The target is a peptidase inhibitor family I36 protein from Streptomyces, possibly one domain of it, and the binder is a 112-residue nanobody.

Target sequence: MTSIKIRTFAVALATIGATTLTASSAQAAQQGYDCDTGYVCFYSGPNGTGTRCAWLVDDPDWQGGNIQCNAFSVPRSIYNMGVAGYPDHIAYYQETDYVNRKGCTAPGQYGNLAGTYSIRSHKWHRSC

Starting nanobody: EVQLVESGGGLVQAGGSLRLSCVASGITIRDHILAWYRQPPGNERDWVATIYKDILRYADSVKGRFTVSRDNAKNTLYLQMNSLEPEDTATYYCWDRQTDIWGQGTLVTVSS

Structure prediction before any mutation:
Amino acid sequence: MTSIKIRTFAVALATIGATTLTASSAQAAQQGYDCDTGYVCFYSGPNGTGTRCAWLVDDPDWQGGNIQCNAFSVPRSIYNMGVAGYPDHIAYYQETDYVNRKGCTAPGQYGNLAGTYSIRSHKWHRSC
Amino acid sequence: EVQLVESGGGLVQAGGSLRLSCVASGITIRDHILAWYRQPPGNERDWVATIYKDILRYADSVKGRFTVSRDNAKNTLYLQMNSLEPEDTATYYCWDRQTDIWGQGTLVTVSS
């Protein structure tokens, strides 16, 4: 049985030092991103490549406490698959306990990060 | 008004079991992303377990000993804790991601 592929083009262009596209999940998968509904996913490589870390909830310390994922400290890309109607924006921070915010993504956003800073925590918010 | 209320904590010997409950009111918790966290004395609040639909996630320190579950008819989240160890001593909190509401916590003390 042949599946019909629906292709959507993203138009959003990134901020300083990063390129962030707003696209459907099909467009993100075509670009190489893999992230399940409800999660935020960070990747050790650009364009959704490398090792993936995925979270459903907040993490006040990627490297401490009960580890949810600590495979890398300097993420190179991100895909936010947050559920609409929840706090569905992801802020990420250089320090533990949501200190020194480095960026924020809306649901459906994916793209490369600068790769010049470590991230130690993230938190779900209703807006950026 | 949305509330989450934990209960079931107490003093237990190492190797014992407890079942914690988190009763929700003001919301229906079906299809919510729900989690248990714990705060050991003098330490930061740590993630323990998450439930979303049929997805269950556990911290490595509790995997195989703790089970998270939900009873939609009773609007209640559970944490079954078996083979308890002194390092499990903490105040346990439930959390609902959709509302960003925490419960007030229930204390679990595991004696050696």

The site comprised target strand residues Tyr39 and Trp124 and loops including Asp36–Gly38, Leu56–Val57, Asn66–Gln68 and Gly85–Pro87. All structures, and all gains, losses and ties, were computed rather than measured.

Each candidate was made from, and compared with, the best design so far, the incumbent. Numbering is sequential along each chain, not by an antibody scheme. Substituted residues belong to the binder, and the residues they contact belong to the target.

## Candidate 1

R57N+Q98N changed CDR2 Arg57, which grazed Tyr39, Ala54 and Gln68, and CDR3 Gln98, which packed against Tyr86 and hydrogen-bonded through its backbone to Arg126. Predicted binding was reduced. No reliable pose emerged, leaving the cause unclear.

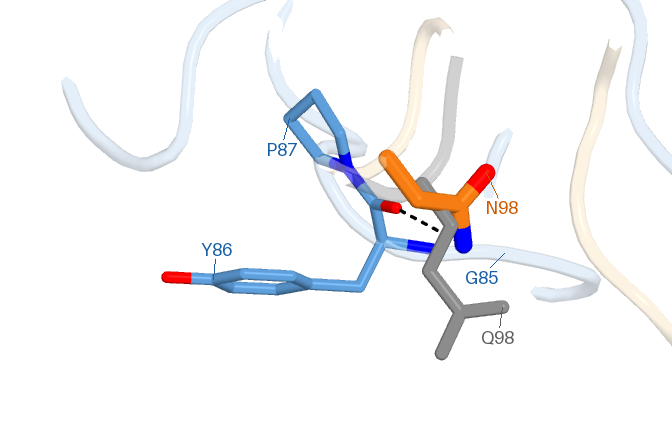
Q98N beside target Gly85, Tyr86 and Pro87, with the old side chain gray, the new one orange and the target blue. In every panel, a dashed line is a polar contact in that particular model; some don't hold up in repeat predictions, and the text doesn't count them.

## Candidate 2

R57A+R97H+Q98E altered the same two positions plus CDR3 Arg97, which hydrogen-bonded to the Gly38 and Leu56 backbones and lay against Tyr86 and Trp124. The set was predicted to destabilize the complex strongly. Its placement was uncertain, but histidine may be too short to reach those backbones.

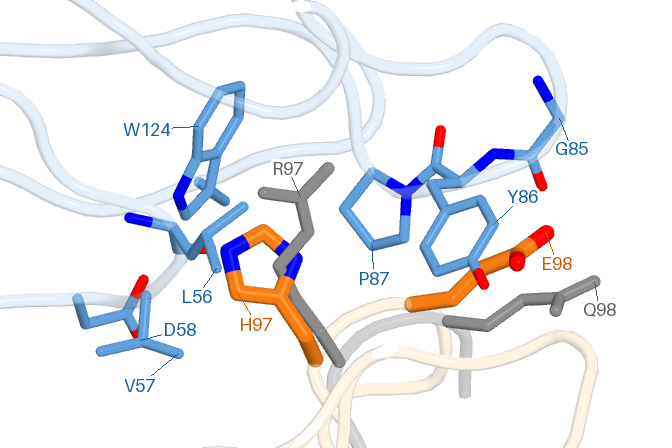
R97H and Q98E, overlaid on the incumbent's pose, near target Leu56, Tyr86 and Trp124.

## Candidate 3

Y52N+R97Y+Q98R replaced CDR2 Tyr52, which rested on Leu56, and both CDR3 residues beside Tyr86. Predicted binding fell sharply. No dependable model resulted; losing the ring at 52 or the flexible cation at 97 could each have contributed.

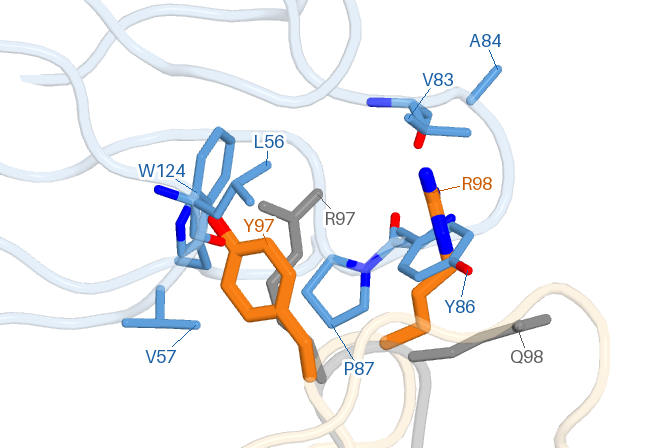
R97Y and Q98R, overlaid on the incumbent's pose, near target Leu56, Tyr86 and Trp124.

## Candidate 4

Y52F+R57E+Q98M changed Tyr52 on Leu56, the loosely engaged Arg57, and Gln98 on Tyr86. The combination was predicted to stabilize the complex greatly and became the incumbent. Phe52 still covered Leu56, Glu57 packed against Tyr39 and hydrogen-bonded to it, and Met98 met Val83. Binder Thr50 also reached Val57. A carboxylate suits a tyrosine hydroxyl and methionine suits a nonpolar surface, though neither effect was isolated.

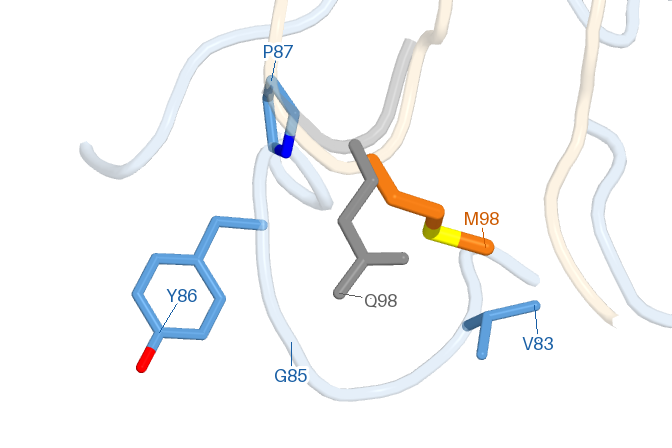
Q98M among target Val83, Gly85, Tyr86 and Pro87.

## Candidate 5

F52H+A59F changed two CDR2 residues, Phe52 on Leu56 and Ala59 on Asn66. Predicted binding was reduced. His52 retained Leu56 and added a hydrogen bond to the Thr37 backbone, while Phe59 stayed on Asn66. However, binder Ile33 left Leu56, and binder Asp46 lost contacts with Gly65 and Asn66. These losses may have outweighed the gains.

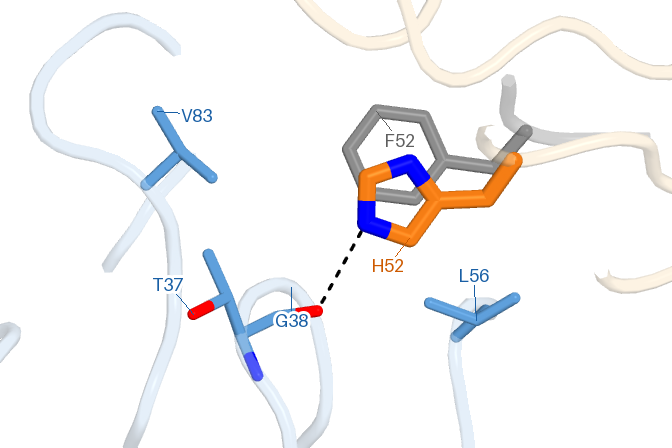
F52H beside target Thr37, Gly38 and Leu56.

## Candidate 6

R30K+R97K exchanged CDR1 Arg30, which had no stable contact, and Arg97, which bonded to the Gly38 and Leu56 backbones and touched Trp124. Predicted binding was improved, and both lysines were carried forward. Lys97 kept the Leu56 bond, gave up Gly38, and packed against both Tyr86 and Trp124. Its slimmer cation may fit better by these rings. Lys30 remained unengaged, making position 97 the likelier source.

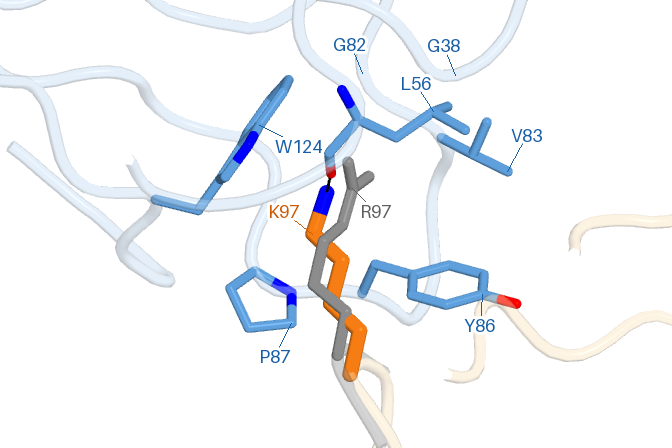
R97K near target Gly38, Leu56, Tyr86 and Trp124.

## Candidate 7

T50A+K97W replaced CDR2 Thr50, which touched Leu56, and Lys97, which bridged Leu56, Tyr86 and Trp124. A large destabilization was predicted. The binder could not be placed reliably; a rigid, uncharged indole may fit poorly in the lysine's space.

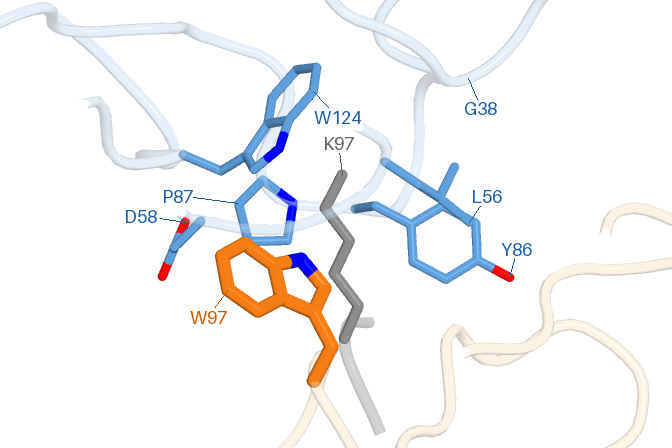
K97W near target Leu56, Tyr86 and Trp124.

## Candidate 8

K97R+M98Q restored the starting CDR3, removing Lys97 from Leu56, Tyr86 and Trp124, and Met98, which in this incumbent lay on Gly85 and Tyr86 with a backbone bond to Arg126. Predicted binding was greatly reduced. Arg97 regained Gly38, but Gln98 kept only Tyr86, and binder Asp31 and Ile33 lost their backbone bonds to Tyr86. The CDR3 pair may therefore help seat CDR1.

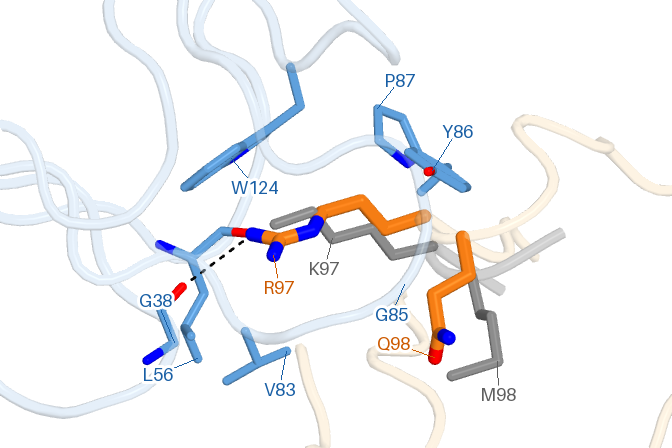
K97R and M98Q near target Gly38, Leu56, Tyr86 and Trp124.

## Candidate 9

I33L+F52A+E57M changed CDR1 Ile33, which packed against Tyr86 and bonded to it through the backbone, along with Phe52 on Leu56 and Glu57 on Tyr39. Together they were predicted to destabilize the complex severely. No pose was trustworthy, but alanine would probably uncover Leu56, and methionine cannot replace a carboxylate's hydrogen bond.

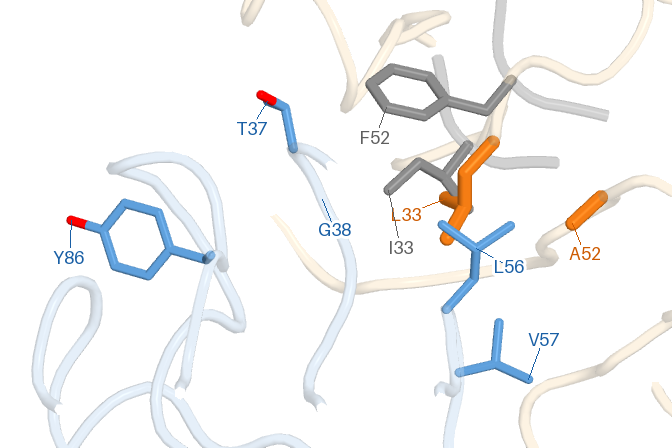
I33L and F52A near target Gly38, Leu56 and Tyr86.

## Candidate 10

I33H+I55L+M98I altered Ile33 and Met98, both on Tyr86, and CDR2 Ile55, which brushed Tyr39 and Leu56. Predicted binding dropped steeply. The pose was unresolved; reshaping two of Tyr86's partners at once may have been responsible.

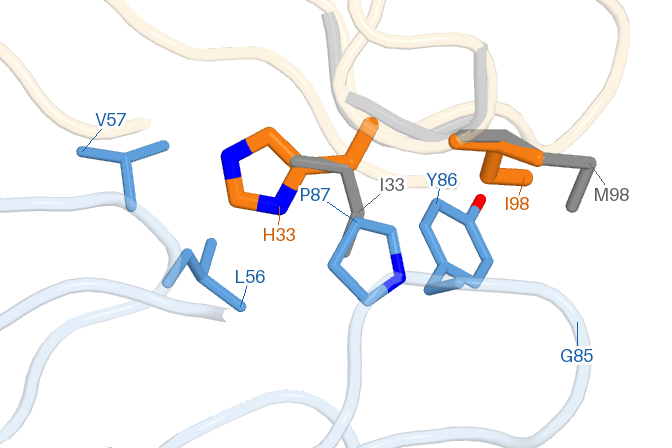
M98I and I33H, overlaid on the incumbent's pose, near target Leu56, Gly85 and Tyr86.

## Candidate 11

I33V+F52L trimmed Ile33 on Tyr86 and Phe52 on Leu56. The pair was predicted to destabilize the complex markedly. Leu52 still touched Leu56, but Val33 only skimmed Leu56, Val57 and Tyr86, without the backbone bond. Hydrophobicity alone seemed insufficient, and side-chain size probably mattered.

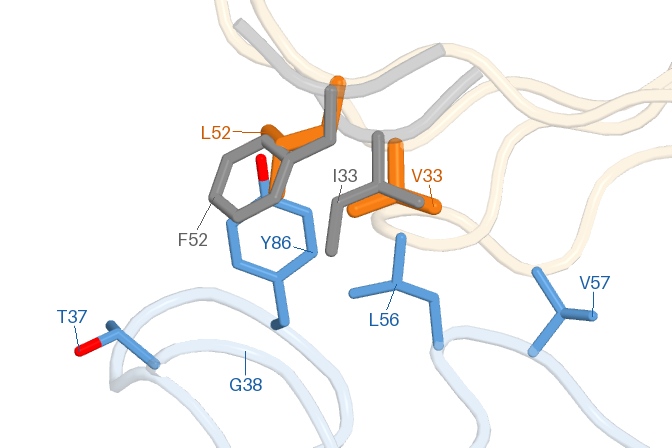
I33V and F52L near target Leu56, Val57 and Tyr86.

## Candidate 12

I33L+A59L placed leucines at Ile33, on Tyr86, and Ala59, on Asn66. Predicted binding was essentially unchanged, and the incumbent was retained. Leu33 preserved both Tyr86 interactions and added Leu56. Leu59 stayed on Asn66, although binder Ser61 lost its bond there. Leucine's apparent tolerance at 33 suggested that candidate 9 suffered mainly from its other substitutions.

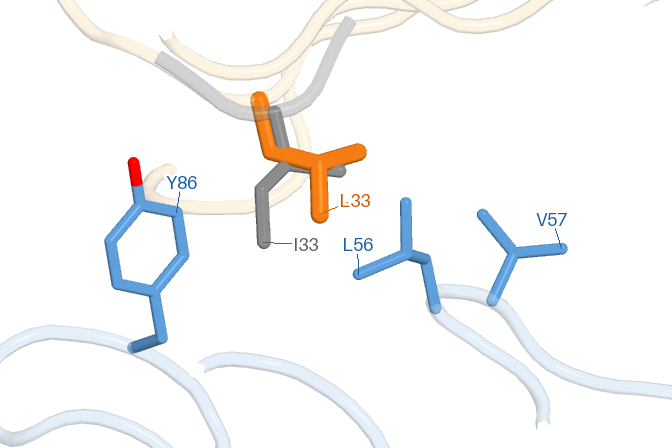
I33L beside target Leu56, Val57 and Tyr86.

## Candidate 13

I33T+E57M replaced Ile33 and Glu57, the partners of Tyr86 and Tyr39, respectively. Predicted binding was much reduced. No reliable structure was obtained, but a smaller, polar residue at 33 and a nonpolar one at 57 plausibly weakened both tyrosine contacts.

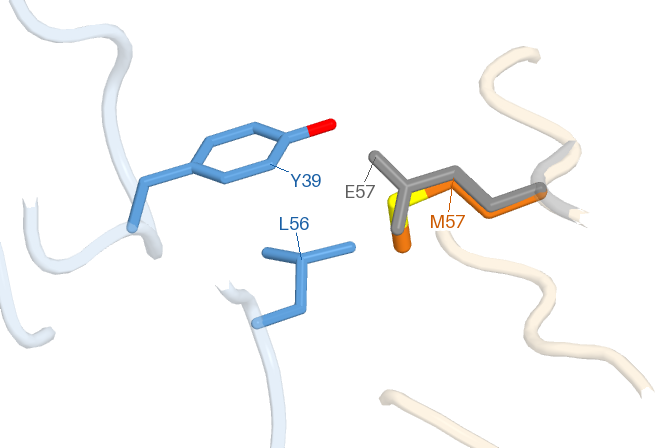
E57M, overlaid on the incumbent's pose, near target Tyr39 and Leu56.

## Candidate 14

I33E+T50S+E57D changed Ile33 on Tyr86, Thr50 on Leu56 and Glu57 on Tyr39. The prediction was a major destabilization. The binding mode was uncertain. Glutamate would put charge on a nonpolar patch, serine would offer less packing, and aspartate might fall short of Tyr39.

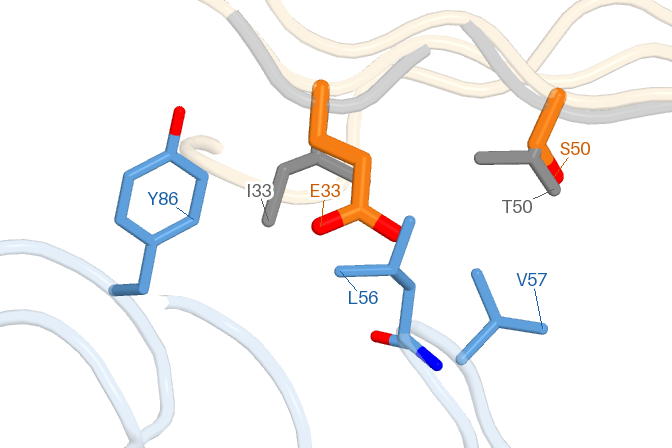
I33E and T50S, overlaid on the incumbent's pose, near target Leu56, Val57 and Tyr86.

## Candidate 15

H32R+I55Q changed two marginal contacts, CDR1 His32 near Tyr86 and Ile55 near Tyr39 and Leu56. The pair was predicted to stabilize the complex, giving a new incumbent. Arg32 remained peripheral, whereas Gln55 hydrogen-bonded to Asp36 and packed against Tyr39. An amide donor suits that acidic neighbor and probably explained the gain. Binder Asp60 also formed a backbone bond with Ile67, while binder Asp31 lost its bond to Tyr86.

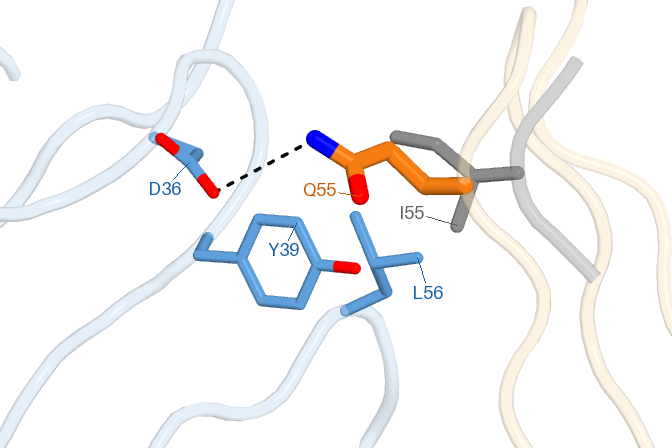
I55Q beside target Asp36, Tyr39 and Leu56.

## Candidate 16

E57R+M98Q reverted Glu57, bonded to Tyr39, and Met98, in contact with Gly85, Tyr86 and Arg126. Predicted binding was sharply reduced. The pose shifted, Arg57 found no stable partner, and Gln98 scarcely reached Gly85 and Tyr86. Binder framework residues Asp46 and Trp47 both lost Asn66. This supported a role for the 57/98 pair in candidate 4 without separating the two.

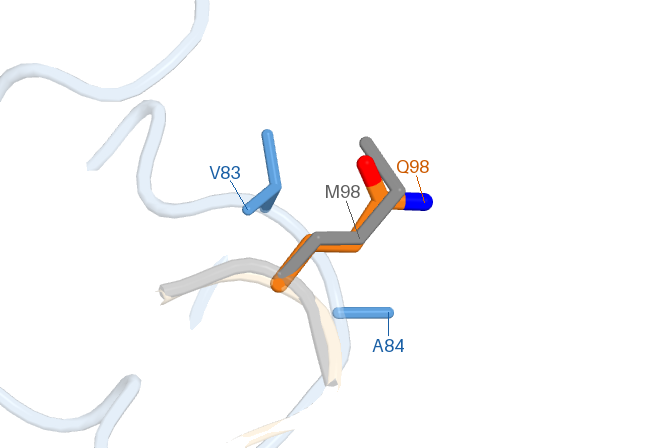
M98Q near target Val83 and Ala84, with the incumbent overlaid on the new pose.

## Final design and target preferences

Candidate 15 was the best overall, carrying R30K+H32R+Y52F+I55Q+R57E+R97K+Q98M. Its interface was modelled confidently, and predicted binding was greatly improved over the start.

Final sequence: EVQLVESGGGLVQAGGSLRLSCVASGITIKDRILAWYRQPPGNERDWVATIFKDQLEYADSVKGRFTVSRDNAKNTLYLQMNSLEPEDTATYYCWDKMTDIWGQGTLVTVSS

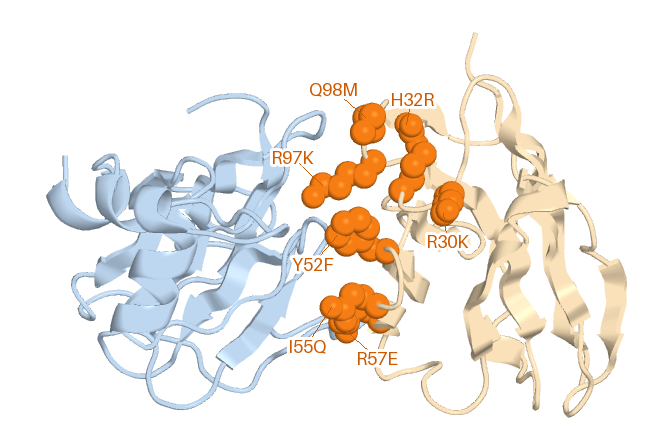
The final complex, with the target pale blue, the binder pale orange and side chains that differ from the start as orange spheres.

The predictions favored nonpolar packing around target Tyr86 and Leu56: isoleucine or leucine at binder position 33, threonine at 50, phenylalanine at 52 and methionine at 98. Lysine was preferred at 97, bonding to the Leu56 backbone while lying against Tyr86 and Trp124. At the polar edge, they favored binder Glu57 for target Tyr39 and binder Gln55 for target Asp36. Binder Asp46, Trp47 and Ala59–Ser61 held the target's Asn66–Gln68 loop, where enlarging position 59 brought no predicted gain.

Candidates with smaller or polar residues at 33, nonaromatic or polar replacements for Phe52, rings at 97, or loss of Glu57 or Met98 were disfavored. Because substitutions always came in groups, these individual preferences remain inferences. Binder Glu44 lay close to target Asp97, a possible repulsion that was never tested.